Target, a bacterial arginine repressor: MNKSTFQRQRLIANFIDSENVSSQNQLKGLLKKNQIFITQATLSRDLNELGAIKKRLKNGRLVYVLPKNQDNNAQFKISKKAIEDFVLDVQPVSNQVVVKTTTAAAKVIAESIDNLYIDNIVATIAGDNVVLIISNDESKAIEVAKTIESNIK

Starting binder, a 92-residue minibinder: SEAEFERQLALVRAALPVLMRLAAAEPGTTYQLRVRDPDGGLAVVPIAGLSSRDPDAVRERDPVDSVDEAVVDRVERELRRAYRELRRRRRQ

Modelled complex:
Amino acid sequence: MNKSTFQRQRLIANFIDSENVSSQNQLKGLLKKNQIFITQATLSRDLNELGAIKKRLKNGRLVYVLPKNQDNNAQFKISKKAIEDFVLDVQPVSNQVVVKTTTAAAKVIAESIDNLYIDNIVATIAGDNVVLIISNDESKAIEVAKTIESNIK
Amino acid sequence: SEAEFERQLALVRAALPVLMRLAAAEPGTTYQLRVRDPDGGLAVVPIAGLSSRDPDAVRERDPVDSVDEAVVDRVERELRRAYRELRRRRRQ
């Protein structure tokens, strides 16, 4: 997945989670406000990849939702894909993990790591090409590095 | 818990010299610090002022060797403020 597709699908997931989105035209409008212009076919593919479904609200309206169980969590899937595509190297150093990314992907990767809820992360610091992860100690940093590496291949 | 937050803060504070070295080596880079509280809330703190040194002036001393305690104290205060605001918002 390229960087622009990751950003687009993340925005779609956020709109679905934060707003009562009832149509693809509404989503295209929200994406347009964010300078993203796509065809209906691309949006339909994005929704299928996210696992979005329609659910009836108490007032009878059908809105898009993202299933909450682990196998269908769209943000989890997007985050794993982003790590697979954008992370170049993962190296534990003392109680820290240095994650090198493709150009300007570090903030995207830091958000992806947040969305995976990986154990033993105290904090992350994202620049442009590097994410610095802070753990409690060296053994915990090694565990974090292994978890991130498992998503690269 | 307050004790867990204080431990997290101490670990972040200890990492600031490394971050200041990275910032000095890559002028113009902006940094985000992301700290997750145990209830699932996320504090995102933009780190300003780490890369504002004049590159020409910096070559006489390594920024790590001359860590400015005022910068460290400012970042710590910003983190405490962000954490208190996160807790006050009833974790929405």
């Amino acid at each position: 997945m390229n960087k622009s597709t990751f950003q687009r699908q993340r925005l779609i997931a956020n709109f679905i989670d934060s707003e009562n989105v009832s149509s693809q035209n509404q989503l295209k409008g929200l994406l347009k406000k964010n300078q993203i212009f796509i065809t209906q076919a691309t949006l339909s593919r994005d929704l299928n990849e996210l696992g979005a479904i329609k659910k009836r609200l108490k007032n009878g309206r059908l809105v898009y939702v993202l299933p909450k169980n682990q196998d269908n969590n769209a943000q989890f899937k997007i985050s794993k894909k982003a790590i697979e595509d954008f992370v170049l190297d993962v190296q534990p150093v003392s109680n820290q993990v240095v994650v090198k990314t493709t150009t300007a992907a570090a903030k995207v990767i830091a958000e992806s790591i947040d969305n995976l809820y990986i154990d033993n992360i105290v904090a992350t610091i994202a620049g442009d090409n590097v994410v610095l992860i802070i753990s409690n100690d060296e053994s915990k940093a090694i565990e974090v590095a292994k978890t991130i590496e498992s998503n690269i291949k | 818990s307050e004790a867990e937050f204080e431990r997290q803060l101490a670990l972040v504070r200890a990492a600031l010299p490394v971050l200041m070295r990275l910032a000095a080596a890559e002028p113009g880079t902006t940094y985000q610090l992301r700290v997750r509280d145990p209830d699932g809330g996320l504090a995102v703190v933009p780190i300003a002022g780490l890369s504002s040194r004049d590159p020409d002036a910096v070559r006489e001393r390594d920024p790590v060797d001359s860590v400015d305690e005022a910068v460290v104290d400012r970042v710590e205060r910003e983190l405490r403020r962000a954490y208190r605001e996160l807790r006050r918002r009833r974790r929405q």

The site centres on a target strand running from Val122 to Ala126. The binder's first strand pairs with it, while the binder's first helix covers target Val122, Ile125 and Ile134. Alongside, a target helix presents Lys107, Glu111 and Asp114. Below, residues numbered up to 92 are the binder's, and higher numbers are the target's.

Nothing here comes from an assay: all structures and effects on binding are a model's predictions. Each design is compared with the reference, the best binder so far, initially the starting sequence.

## Design 1: Arg36Ser + Ile47Val

Arg36, on the first strand, hydrogen-bonds to the target's Asp114 backbone and rests against Tyr117. Loop residue Ile47 grazes Ile125. What follows from shortening both?

Prediction: The pair is expected to hurt binding. Ser36 only brushes Val122, Val47 has no lasting target contact, and Leu42 leaves Asp114. Losing arginine's reach is a plausible cause, though the replacements are not separated.

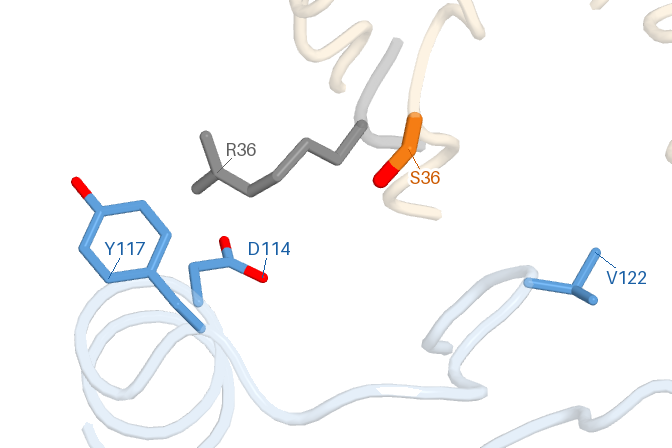
Arg36Ser, with the old side chain gray, the new one orange, and target Asp114, Tyr117 and Val122 blue. Here and below, any dashes link polar atoms that lie close in one sampled model; the description keeps to bonds found in a majority of the models.

## Design 2: Leu33Asn

Leu33, on the first strand, lies against target Ile125. Can a polar residue of similar size stand in?

Prediction: Asparagine is expected to hurt badly. The binder can no longer be placed reliably, probably because an amide is costly to bury against a hydrophobic side chain.

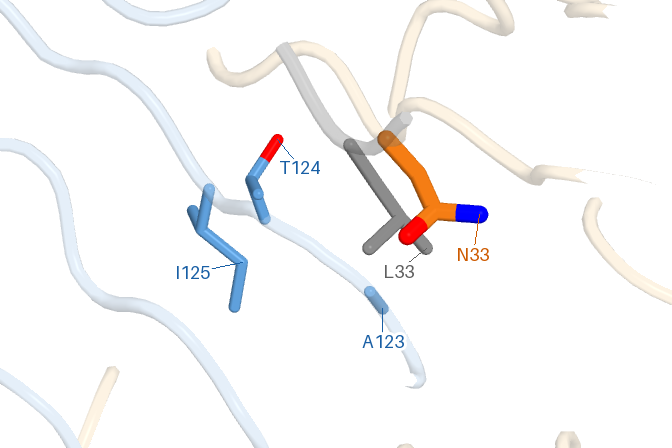
Leu33Asn laid onto the reference pose, near target Ala123, Thr124 and Ile125.

## Design 3: Leu19Val

Leu19 meets target Ile125 from the first helix. Does a smaller hydrophobic residue make a difference?

Prediction: Little change is expected, and the reference stays. Val19 still reaches Ile125, which may be why the replacement is tolerated.

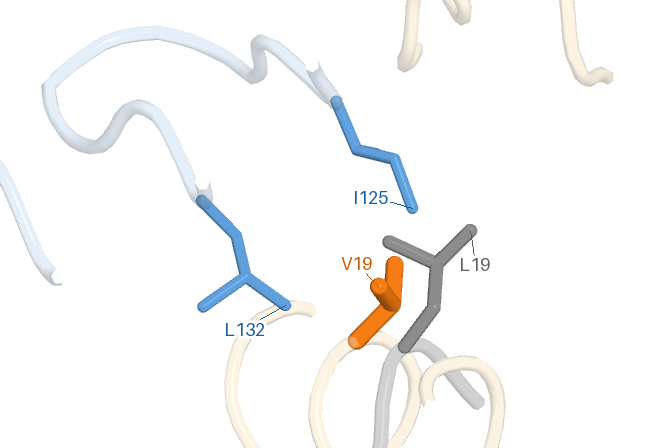
Leu19Val beside target Ile125 and Leu132.

## Design 4: Leu11Ile + Gln32Glu

Leu11, in the first helix, touches target Val122 and Asn136. Strand residue Gln32 leans on Lys107 and pairs backbone to backbone with Ala126. How do an isomer and an acid fare?

Prediction: Together they are expected to hurt. Glu32 keeps glutamine's contacts, but Ile11 only skims the target, and Arg7 loses its hydrogen bond to Asn136. Looser helix packing may be responsible, although neither replacement is tried alone.

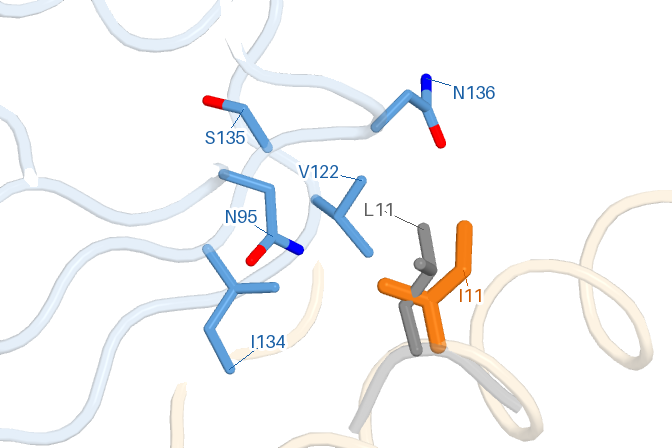
Leu11Ile among target Val122, Ile134 and Asn136.

## Design 5: Val35Leu

Val35, on the first strand, makes glancing contact with target Val122 and Ala123. What does an extra carbon do?

Prediction: The expected effect is neutral, so valine stays. Leu35 touches the same residues just as lightly, suggesting that it buries little more surface.

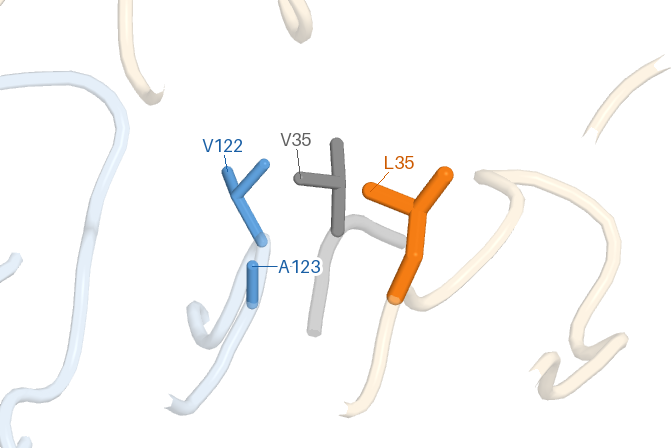
Val35Leu near target Val122 and Ala123.

## Design 6: Leu42Lys

Leu42, on the second strand, sits against target Asp114. What happens with a positive charge here?

Prediction: Binding is expected to stay about level, and lysine is not adopted. Lys42 touches Asp114 without forming a salt bridge, apparently doing much the same job as leucine.

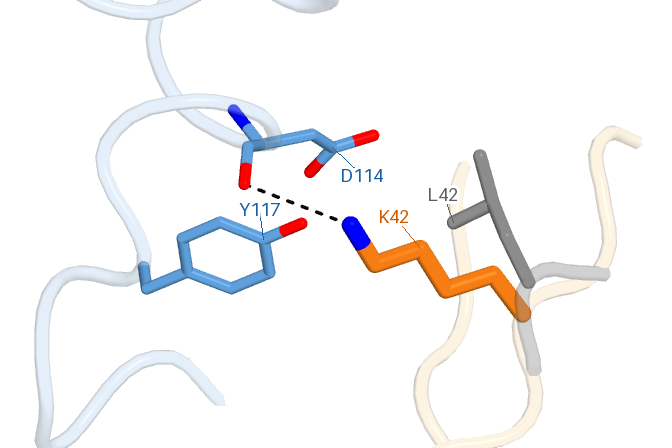
Leu42Lys with target Asp114 and Tyr117.

## Design 7: Leu33Gln

Glutamine is longer and more flexible than asparagine. Can it take Leu33's place against target Ile125?

Prediction: It is expected to hurt severely, and no dependable bound arrangement emerges. Both amides fare poorly, which points to a need for hydrophobic character at this strand position.

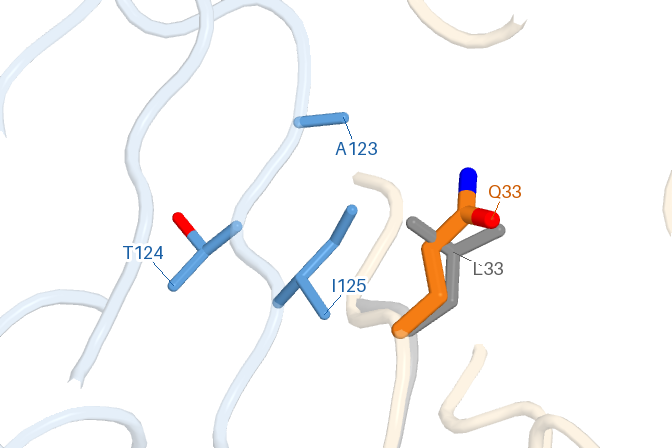
Leu33Gln near target Ala123, Thr124 and Ile125.

## Design 8: Leu11Val + Tyr31Arg

Leu11 contacts target Val122 and Asn136. Tyr31, in the loop before the first strand, covers Ile125 and Gly127. What if the first shrinks and the second gains a charge?

Prediction: This combination is expected to hurt. The binder's placement is too uncertain for contacts to be read. Either replacement could remove useful nonpolar packing.

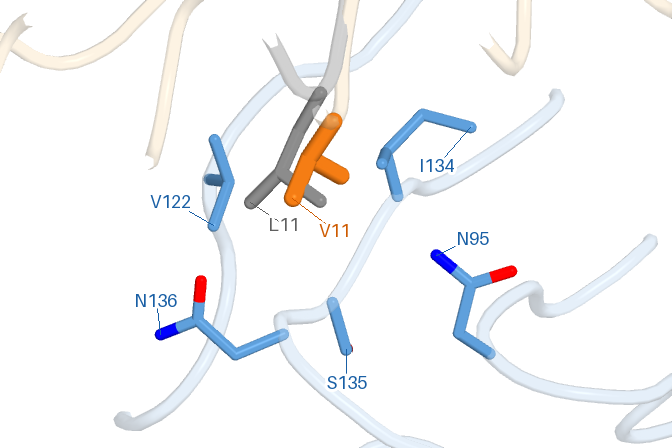
Leu11Val near target Val122, Ile134 and Asn136.

## Design 9: Gln32Ser

Gln32 meets target Lys107 and hydrogen-bonds to Ala126 through its backbone. How much does side-chain length matter?

Prediction: Serine is expected to make little difference, and glutamine remains. Ser32 gives up Lys107 but keeps the bond to Ala126, so the backbone seems to matter more here.

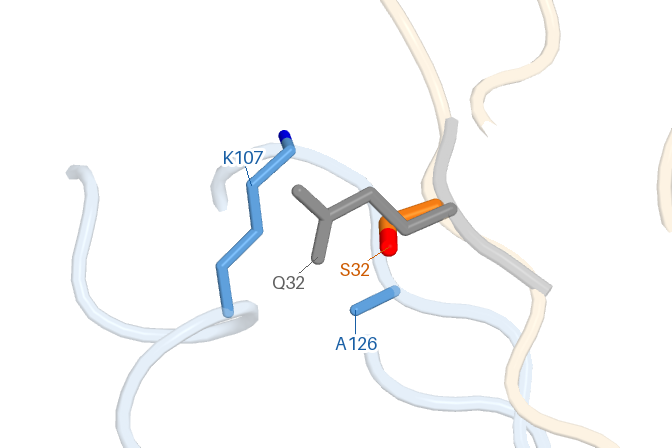
Gln32Ser with target Lys107 and Ala126.

## Design 10: Tyr31Trp

Tyr31 lies over target Ile125 and Gly127. How does a larger aromatic side chain fare in this loop?

Prediction: Tryptophan is expected to help, and this design becomes the reference. Trp31 keeps those contacts and adds Ala126 and Val130. Nearby, Leu22 meets Leu132 and Glu26 hydrogen-bonds to the Asp128 backbone. The broader ring probably fills this hydrophobic patch more completely.

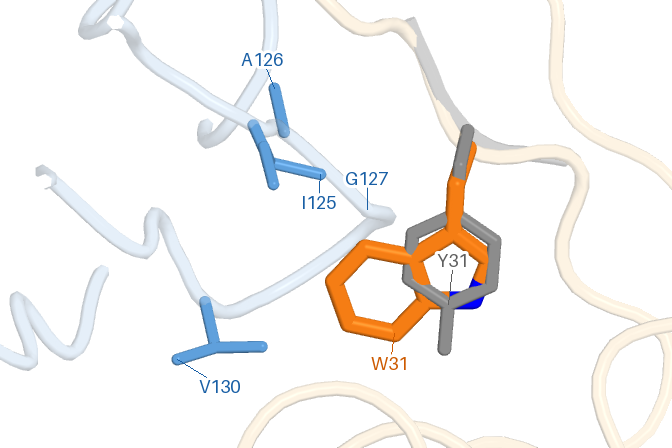
Tyr31Trp against target Ile125, Ala126, Gly127 and Val130.

## Design 11: Arg87Ala

Arg87, in the third helix, has no persistent contact with the target. Does trimming it to alanine matter?

Prediction: The replacement is expected to help, and it joins Trp31 in the reference. Ala87 is also out of contact, so the interface offers no explanation. An effect on the binder's own fold is possible.

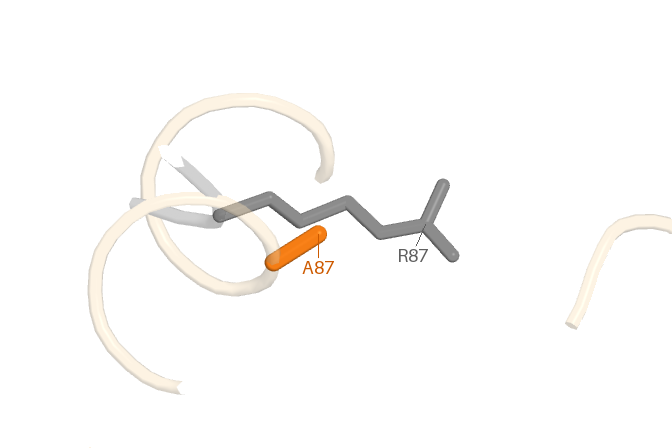
Arg87Ala, with no target residue close enough to draw.

## Design 12: Gln32Pro

Gln32 touches target Lys107 and pairs with the backbone of Ala126. What does proline do in this strand?

Prediction: Proline is expected to hurt greatly. Pro32 still touches Lys107, but the Ala126 bond disappears, and Arg34 stops packing against Ala110 and Thr124. Proline has no backbone NH to donate, which likely explains why it disrupts a position that tolerates serine.

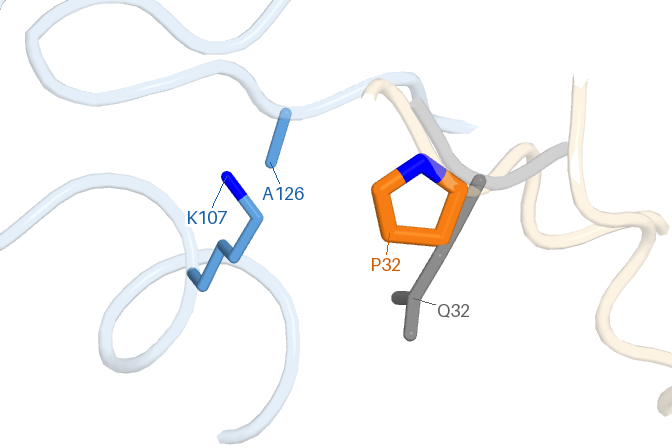
Gln32Pro near target Lys107 and Ala126, with the old binder laid onto the new pose.

## Design 13: Trp31Tyr + Gln32Phe

Trp31 spans target Ile125, Ala126, Gly127 and Val130, while Gln32 engages Lys107 and Ala126. What comes of restoring tyrosine with phenylalanine beside it?

Prediction: The two are expected to hurt. Phe32 preserves glutamine's contacts, but Tyr31 misses Val130, and Leu22 parts from Leu132. This mirrors design 10 and implicates the loss of tryptophan, without excluding a cost from phenylalanine.

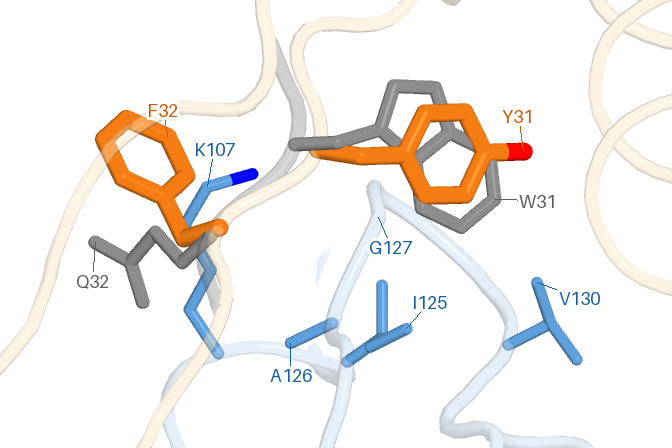
Trp31Tyr + Gln32Phe with target Lys107, Ile125, Ala126, Gly127 and Val130.

## Design 14: Leu19Val + Arg36Asn

Leu19 rests on target Ile125, and Arg36 reaches Tyr117 and the Asp114 backbone. How do shorter residues at both positions compare?

Prediction: They are expected to hurt substantially. Val19 retains Ile125, but Asn36 merely grazes Asp114, and Leu22 loses Leu132. Leu19Val alone is neutral in design 3, so Arg36Asn is the likelier cause, though the reference has since changed.

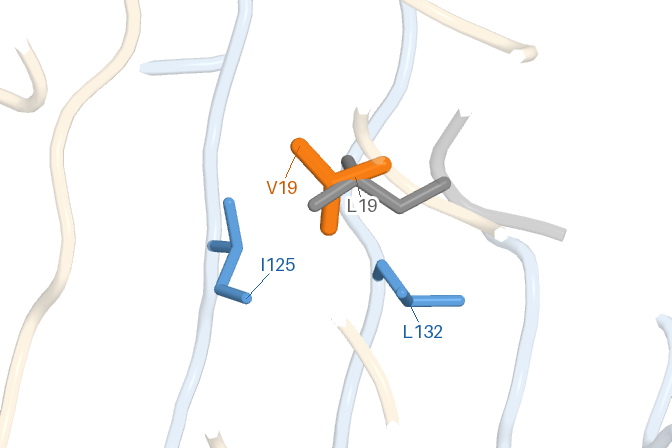
Leu19Val next to target Ile125 and Leu132.

## Design 15: Arg77Ala + Glu78Ala

Neither Arg77 nor Glu78, in the third helix, stays in touch with the target. What if both become alanine?

Prediction: The pair is expected to help and is carried forward. Neither alanine engages the target. Arg36 gains a hydrogen bond to Tyr117, but the contacts do not show why. Alanine may steady the helix, and neither replacement can be credited alone.

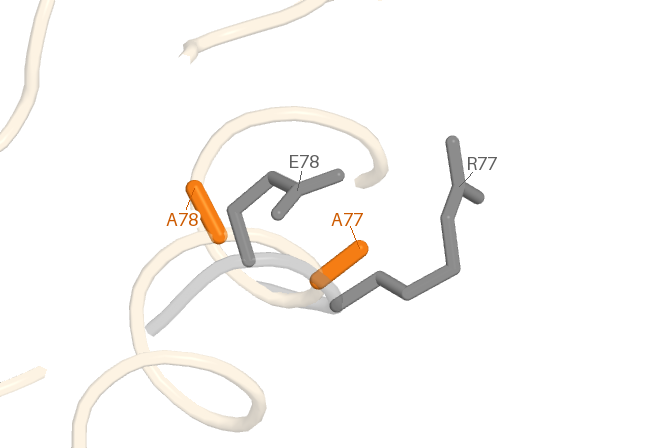
Arg77Ala + Glu78Ala, with no target residue near enough to show.

## Design 16: Leu42Lys

Leu42 still lies against target Asp114. How does lysine fare in the present reference?

Prediction: No appreciable change is expected, so leucine stays. Lys42 now forms a salt bridge with Glu111. The cost of stripping water from the charges may offset their attraction.

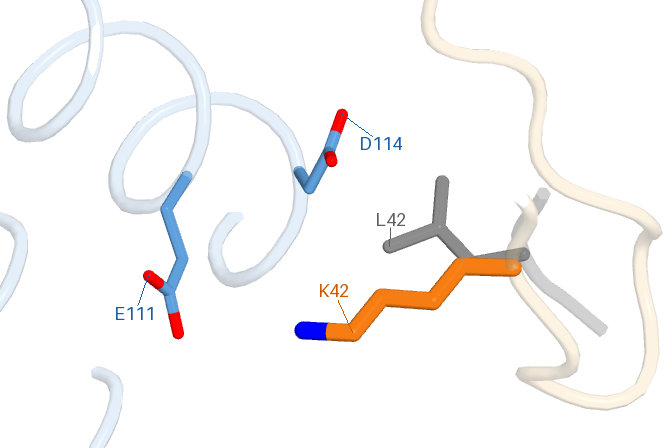
Leu42Lys with target Glu111 and Asp114.

## What the target wants

The best binder is design 15, which carries Tyr31Trp + Arg77Ala + Glu78Ala + Arg87Ala. It is predicted to be far better than the start, with a confidently modelled interface.

Final sequence: SEAEFERQLALVRAALPVLMRLAAAEPGTTWQLRVRDPDGGLAVVPIAGLSSRDPDAVRERDPVDSVDEAVVDRVEAALRRAYRELARRRRQ

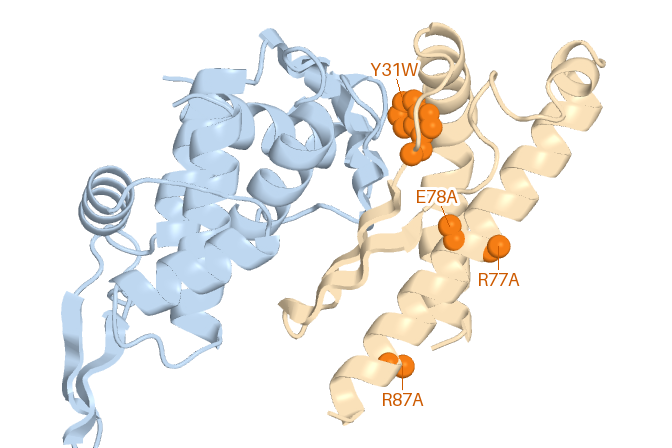
The final complex, with the target pale blue, the binder pale orange, and side chains that differ from the start as orange spheres.

The predictions favor a binder that extends the target's sheet, with backbone bonds from positions 32 and 34 to Ala126 and Thr124. Around that pairing they favor hydrophobic cover: leucine at 33 against Ile125, tryptophan at 31 reaching Val130, and a nonpolar helix face. On that face, position 19 accepts valine in the starting binder, while leucine appears preferable at 11, judging only from paired replacements.

Toward the target helix, the models retain Arg34's salt bridge to Asp114 and appear to favor a long arginine at 36 for Asp114 and Tyr117. Lysine at 42 brings no expected gain. Away from the interface, the third-helix alanines are favored for uncertain reasons. The clearest things to avoid, by these predictions, are polar amides at 33 and proline at 32, followed by short polar residues at 36.